# Side-chain replacements in a nanobody against 3-phosphoglycerate kinase

The target was 3-phosphoglycerate kinase from Gammaproteobacteria.

Target sequence, possibly a single domain: MKKIITLLALLSPLAVQAFPFDVEKELNGTEINIQTLDLGDNTASVTLTNYGEVDTICRVRFRNGPEVPRVRQATLAAGETANLVVTFSSMVIRMRVNVDCKQNI

Starting nanobody, numbered sequentially along the chain: QWQLVESGGGLVQAGGSLRLSCTASGFTLSTFEMGWYRQTAGNEREWVAFIFTDGIAIYADSVKGRFTISRDNAKNTVYLQMNSLKPEDTAVYYCAADYVRSLEEEFYWGQGTPVTVSS

All structures were computed rather than measured, as was each verdict on whether a replacement strengthened, weakened or maintained binding.

## Step 1: E105D

E105D, in the binder's CDR3, was disfavored by the calculation, so the starting design remained the baseline. The glutamate had rested against target R70 and V71, hydrogen-bonded to the V71 backbone and formed a salt bridge with target R72. Aspartate retained only the packing against V71. It carries the same charge on a side chain one methylene shorter, so insufficient reach was the likely problem.

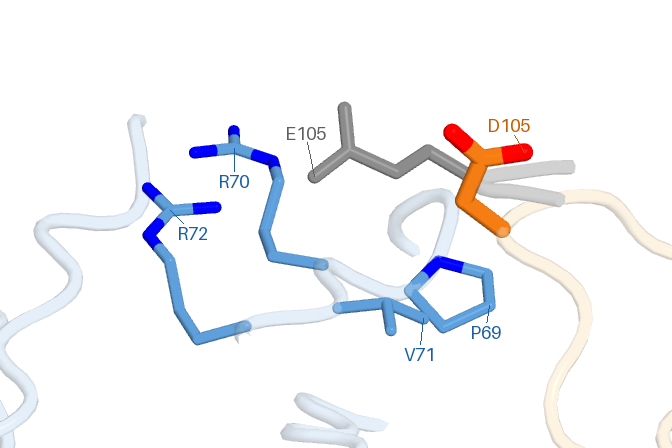
E105D beside target P69, R70, V71 and R72, with the old side chain in gray, the new one in orange and target residues in blue. Each close-up shows one of several predicted models, with close polar atoms joined by dashes; some don't hold up in repeat predictions, and the text doesn't count them.

## Step 2: Y99P + R101K + L103M

With Y99P + R101K + L103M, all in CDR3, the modelled interaction got stronger, and this design became the baseline. Leucine had touched only target R59, whereas methionine lay across the strand residues R59, V60, R61, N98 and D100 and made a backbone hydrogen bond to R59. Proline lost the tyrosine's backbone bond to target R61, and lysine gave up the arginine's salt bridge to target D100, only grazing E24 and N98.

A flexible methionine spreading over the strands was a plausible source of the gain, but the replacements came together and none could be credited alone.

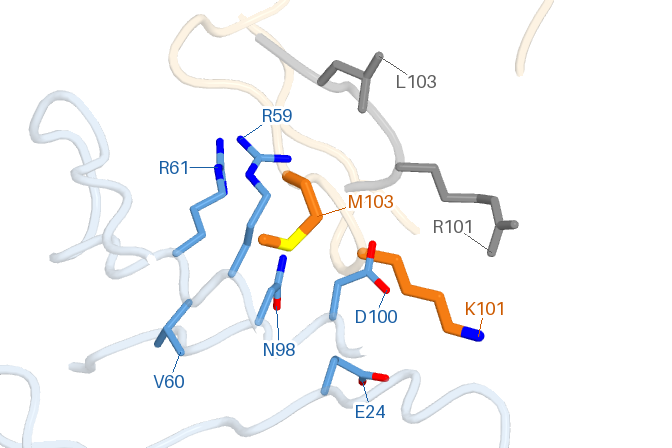
L103M and R101K near target E24, R59, V60, R61, N98 and D100, with the old binder superposed on the new pose.

## Step 3: E33D

The CDR1 replacement E33D was predicted to be advantageous and was carried forward. Glutamate had formed salt bridges with target R63 and R96, but also sat close to the like charge of target D22. Aspartate kept the bridges, packed against those arginines and was no longer close to D22, which probably relieved some repulsion. Elsewhere, binder T53 gained a hydrogen bond to target R96, and binder K101 paired with target E26.

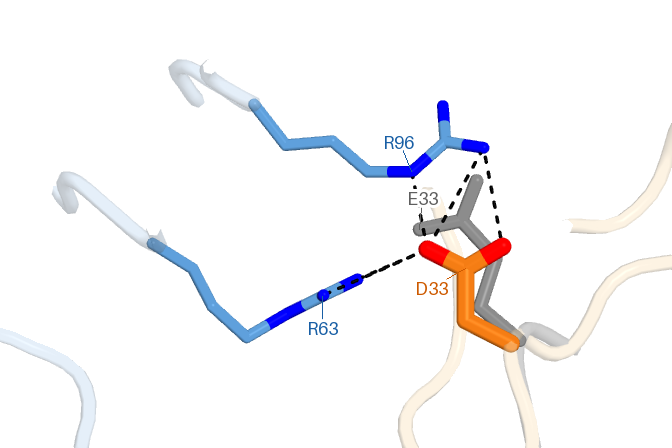
E33D with target R63 and R96.

## Step 4: E105D

Tried on the updated baseline, E105D ranked far lower and was dropped. By now the glutamate was only packing against target V71, and aspartate exchanged that for a salt bridge to target R59. Binder P99 and V100 made new backbone bonds to target R63, while binder D33 lost both its packing and its salt bridge with that arginine. The new ion pair may therefore have come with a loop shift that disturbed better contacts.

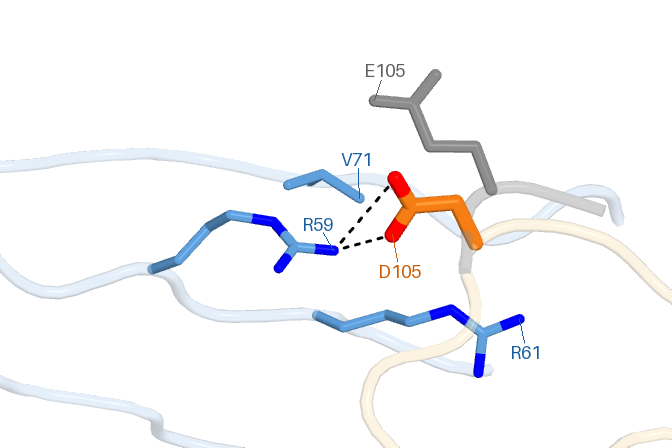
E105D with target R59, R61 and V71.

## Step 5: F50W + V100S + M103Y

F50W + V100S + M103Y, spanning CDR2 and CDR3, was expected to hurt and was not kept. Tryptophan covered target G65 and P66 as phenylalanine had. Serine preserved the valine's backbone bond to target N98 but not its packing against R96. Tyrosine reached only target R59 and D100, losing the methionine's contacts with V60, R61 and N98. Thinner CDR3 packing could explain the result, although the individual effects were not separated.

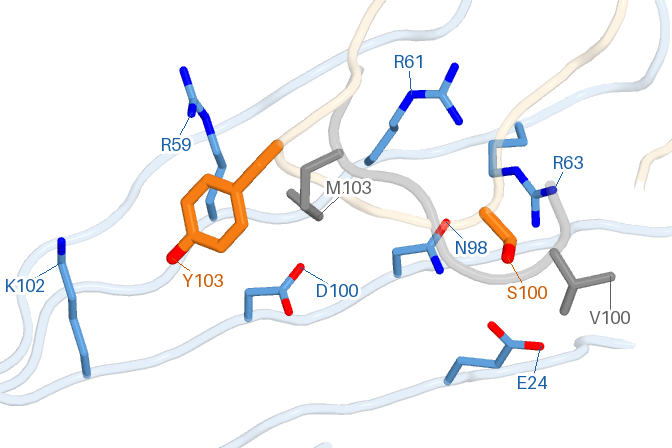
M103Y and V100S among target E24, R59, R61, R63, N98, D100 and K102.

## Step 6: F50M

F50M, in CDR2, made the modelled interaction weaker, and the baseline stood. Both side chains lay against target G65 and P66, and nothing changed elsewhere, so the contacts did not explain the difference. A flat phenyl ring may simply fit a glycine-proline loop better than a flexible thioether does.

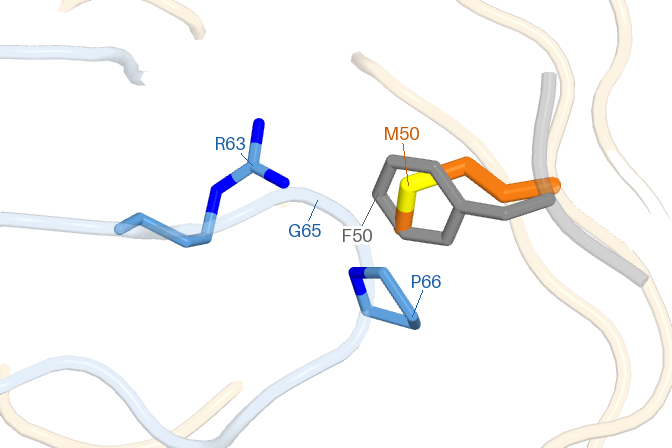
F50M alongside target R63, G65 and P66.

## Step 7: E104D

E104D, in CDR3, was predicted to be tolerated, ranking about level with the baseline, and was not adopted. The glutamate's backbone hydrogen bond to target R61 gave way to a salt bridge from aspartate to target R59. Binder P99, S102 and M103 gained backbone bonds to target R61 or R63, while the bridges from binder D33 to R63 and from binder D98 to R61 disappeared. The gains and losses apparently cancelled.

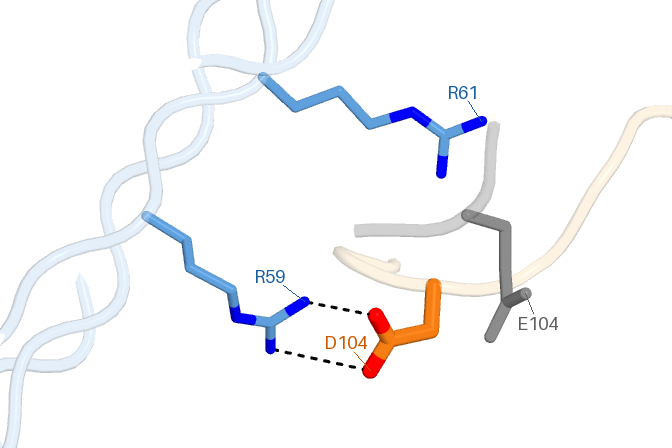
E104D next to target R59 and R61.

## Step 8: K101F

The calculation disfavored K101F in CDR3, so lysine stayed. It had formed a salt bridge with target E26, whereas phenylalanine only brushed target E24 and N98. The neighboring binder S102 also lost its backbone bond to N98. This acidic, polar patch presumably offered an aromatic ring little to bury itself against.

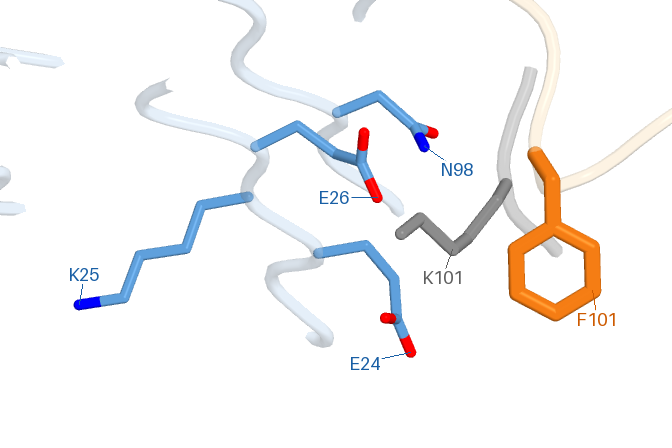
K101F near target E24, K25, E26 and N98.

## Step 9: T53L

The CDR2 replacement T53L ranked lower and was discarded. Threonine had hydrogen-bonded to target R96, while leucine, which has no hydroxyl, found no lasting partner. The bridge from binder K101 to target E26 went too. New contacts from binder F50, E105 and F107 did not compensate, suggesting that a small polar group suited the edge of R96 better than hydrophobic bulk.

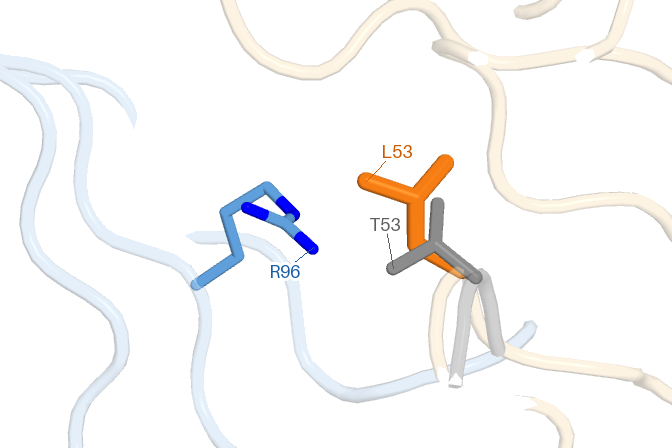
T53L beside target R96.

## Step 10: M103D

M103D, in CDR3, was predicted to be severely damaging and was rejected. All the methionine's packing across target R59, V60, R61, N98 and D100 vanished, leaving aspartate with a backbone bond to R61. Binder D33 and D98 also lost salt bridges, but the same losses had been tolerated with E104D. That pointed to the missing packing as the main cost, perhaps compounded by placing an acid near target D100.

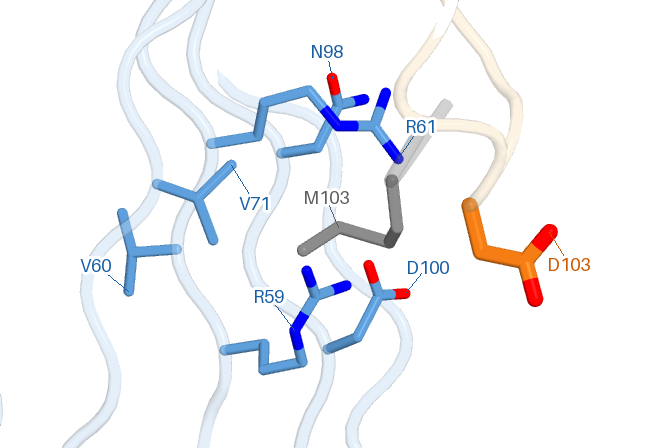
M103D with target R59, V60, R61, V71, N98 and D100.

## Step 11: F52Q

With F52Q in CDR2, the modelled interaction became much weaker, and phenylalanine was retained. Its ring had rested on target G65 and R94, whereas glutamine made only glancing contact with target R94 and R96. Binder D33, K101 and S102 lost contacts as well. An aromatic face can lie against both glycine backbone and an arginine side chain, a role the smaller, polar amide apparently could not fill.

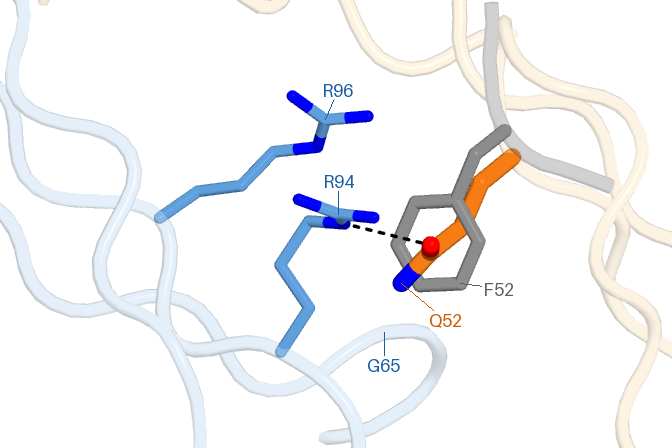
F52Q near target G65, R94 and R96.

## Step 12: D54S

D54S, also in CDR2, was expected to hurt greatly and was not carried forward. Aspartate had formed a salt bridge with target R94, and serine made no persistent contact. Binder K101 and S102 also lost their bonds to target E26 and N98, respectively. A short, neutral hydroxyl seemed a poor substitute for a negative charge beside this loop arginine.

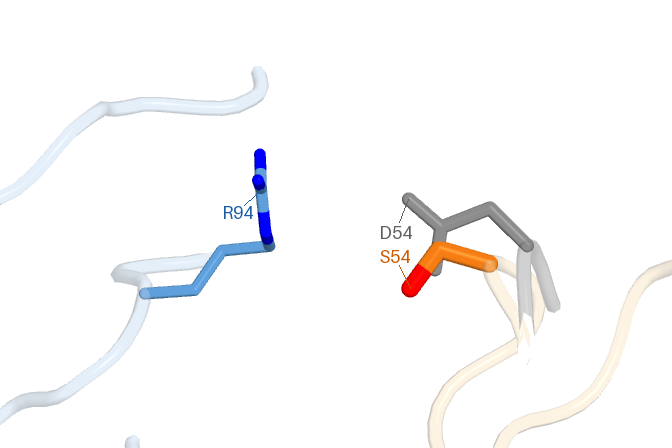
D54S beside target R94.

## Step 13: F52W

F52W left the modelled interaction about the same, and the baseline was unchanged. Tryptophan lay against target G65 and R94 just as phenylalanine had. Set beside F52Q, this suggested that the position needed an aromatic surface but gained nothing from a larger one. The bridge from binder K101 to target E26 was lost here too, so its loss alone was unlikely to explain the earlier declines.

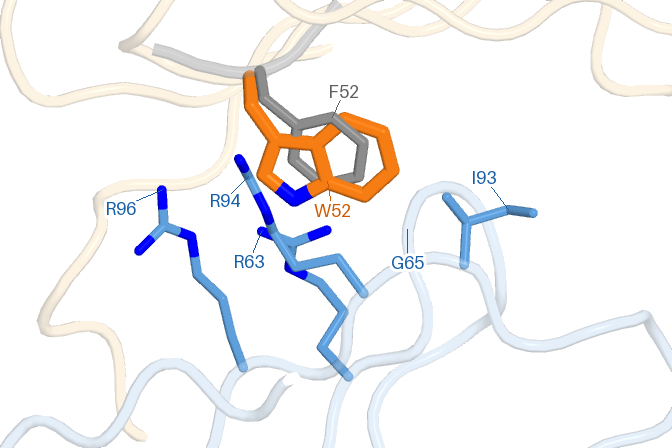
F52W among target R63, G65, I93, R94 and R96.

## Step 14: D33Y

D33Y, in CDR1, was strongly disfavored by the calculation and was set aside. Aspartate had packed against target R63 and R96 and formed salt bridges with them. The tyrosine variant could not be placed reliably on the target, so its contacts were unknown. Removing the charge while pushing a bulky ring toward those arginines was a reasonable, though unconfirmed, explanation.

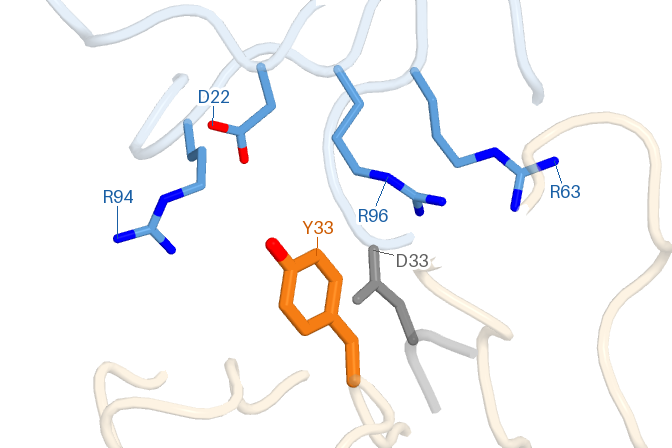
D33Y with target D22, R63, R94 and R96.

## Step 15: D98A

D98A, in CDR3, was favored by the calculation and entered the baseline. Aspartate had formed salt bridges with target R61 and R63, and alanine kept only the packing against R63. However, binder P99 gained backbone hydrogen bonds to R61 and R63, and binder S102 gained one to R61. The smaller side chain may have let the loop settle against the target strand, with backbone bonding outweighing ion pairs that are costly to strip of water.

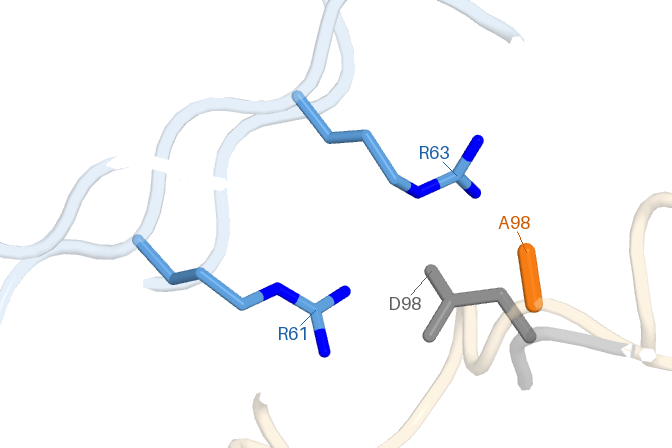
D98A next to target R61 and R63.

## Step 16: F50I + D54P + I58V

The CDR2 combination F50I + D54P + I58V ranked far lower and was not kept. In the baseline, binder F50 covered target G65 and P66, binder D54 paired with target R94, and binder I58 lightly touched target P66 and I93. No trustworthy pose emerged for the variant. Earlier steps made the loss of the ring and the acid plausible causes, and proline might have distorted the loop, but the blame could not be apportioned.

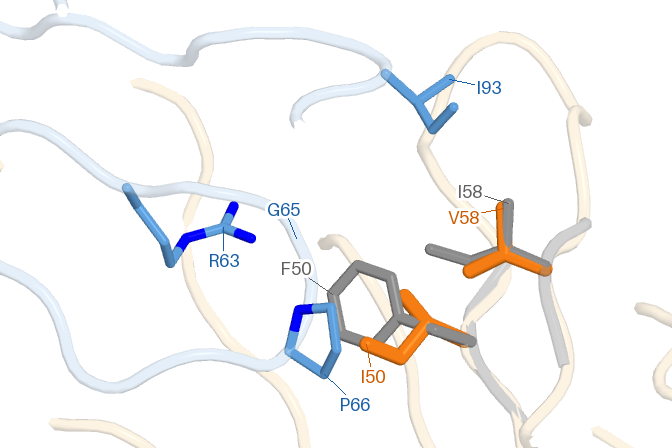
F50I and I58V near target R63, G65, P66 and I93, with the variant superposed on the earlier design's pose.

## The final design

The best design was the baseline from step 15, carrying E33D + D98A + Y99P + R101K + L103M. It ranked far higher than the starting nanobody, and its interface was predicted with confidence.

Final sequence: QWQLVESGGGLVQAGGSLRLSCTASGFTLSTFDMGWYRQTAGNEREWVAFIFTDGIAIYADSVKGRFTISRDNAKNTVYLQMNSLKPEDTAVYYCAAAPVKSMEEEFYWGQGTPVTVSS

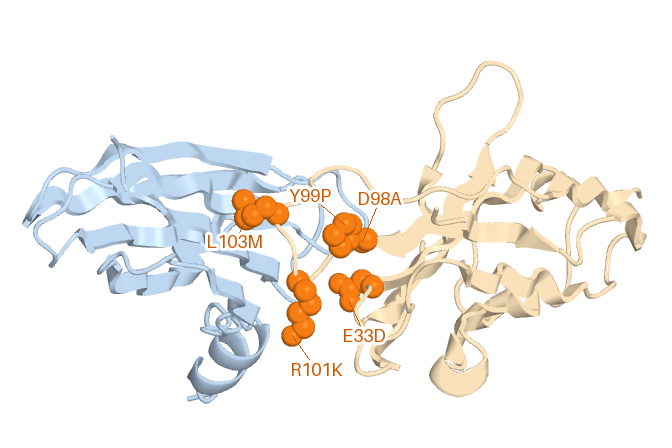
The whole final complex, with the target in pale blue, the binder in pale orange and side chains that differ from the start as orange spheres.

## What this target wants from a binder

The site was rich in arginine, yet the predictions favored acids only in particular places. They preferred a short acid at binder position 33, against target R63 and R96, and another at 54, against target R94. At binder 105 they preferred the longer glutamate, which finally contacted target R59 and V71, while either acid served at 104. At binder 98 they favored alanine over aspartate, with the nearby CDR3 backbone bonding to target R61, R63 and N98.

For packing, the predictions favored phenylalanine at binder 50 over the target's G65 and P66, with binder framework residues Y37 and W47 also meeting that proline. They also favored an aromatic ring at binder 52 and methionine at 103, spread across the target strands. Polar support came from binder T53 beside target R96 and binder K101, which ended up paired with target E24.

The changes to avoid, by these predictions, were tyrosine at binder 33, loss of the ring at 50 or 52, loss of the charge at 54, hydrophobic replacements at 53 or 101, and aspartate at 103 or 105.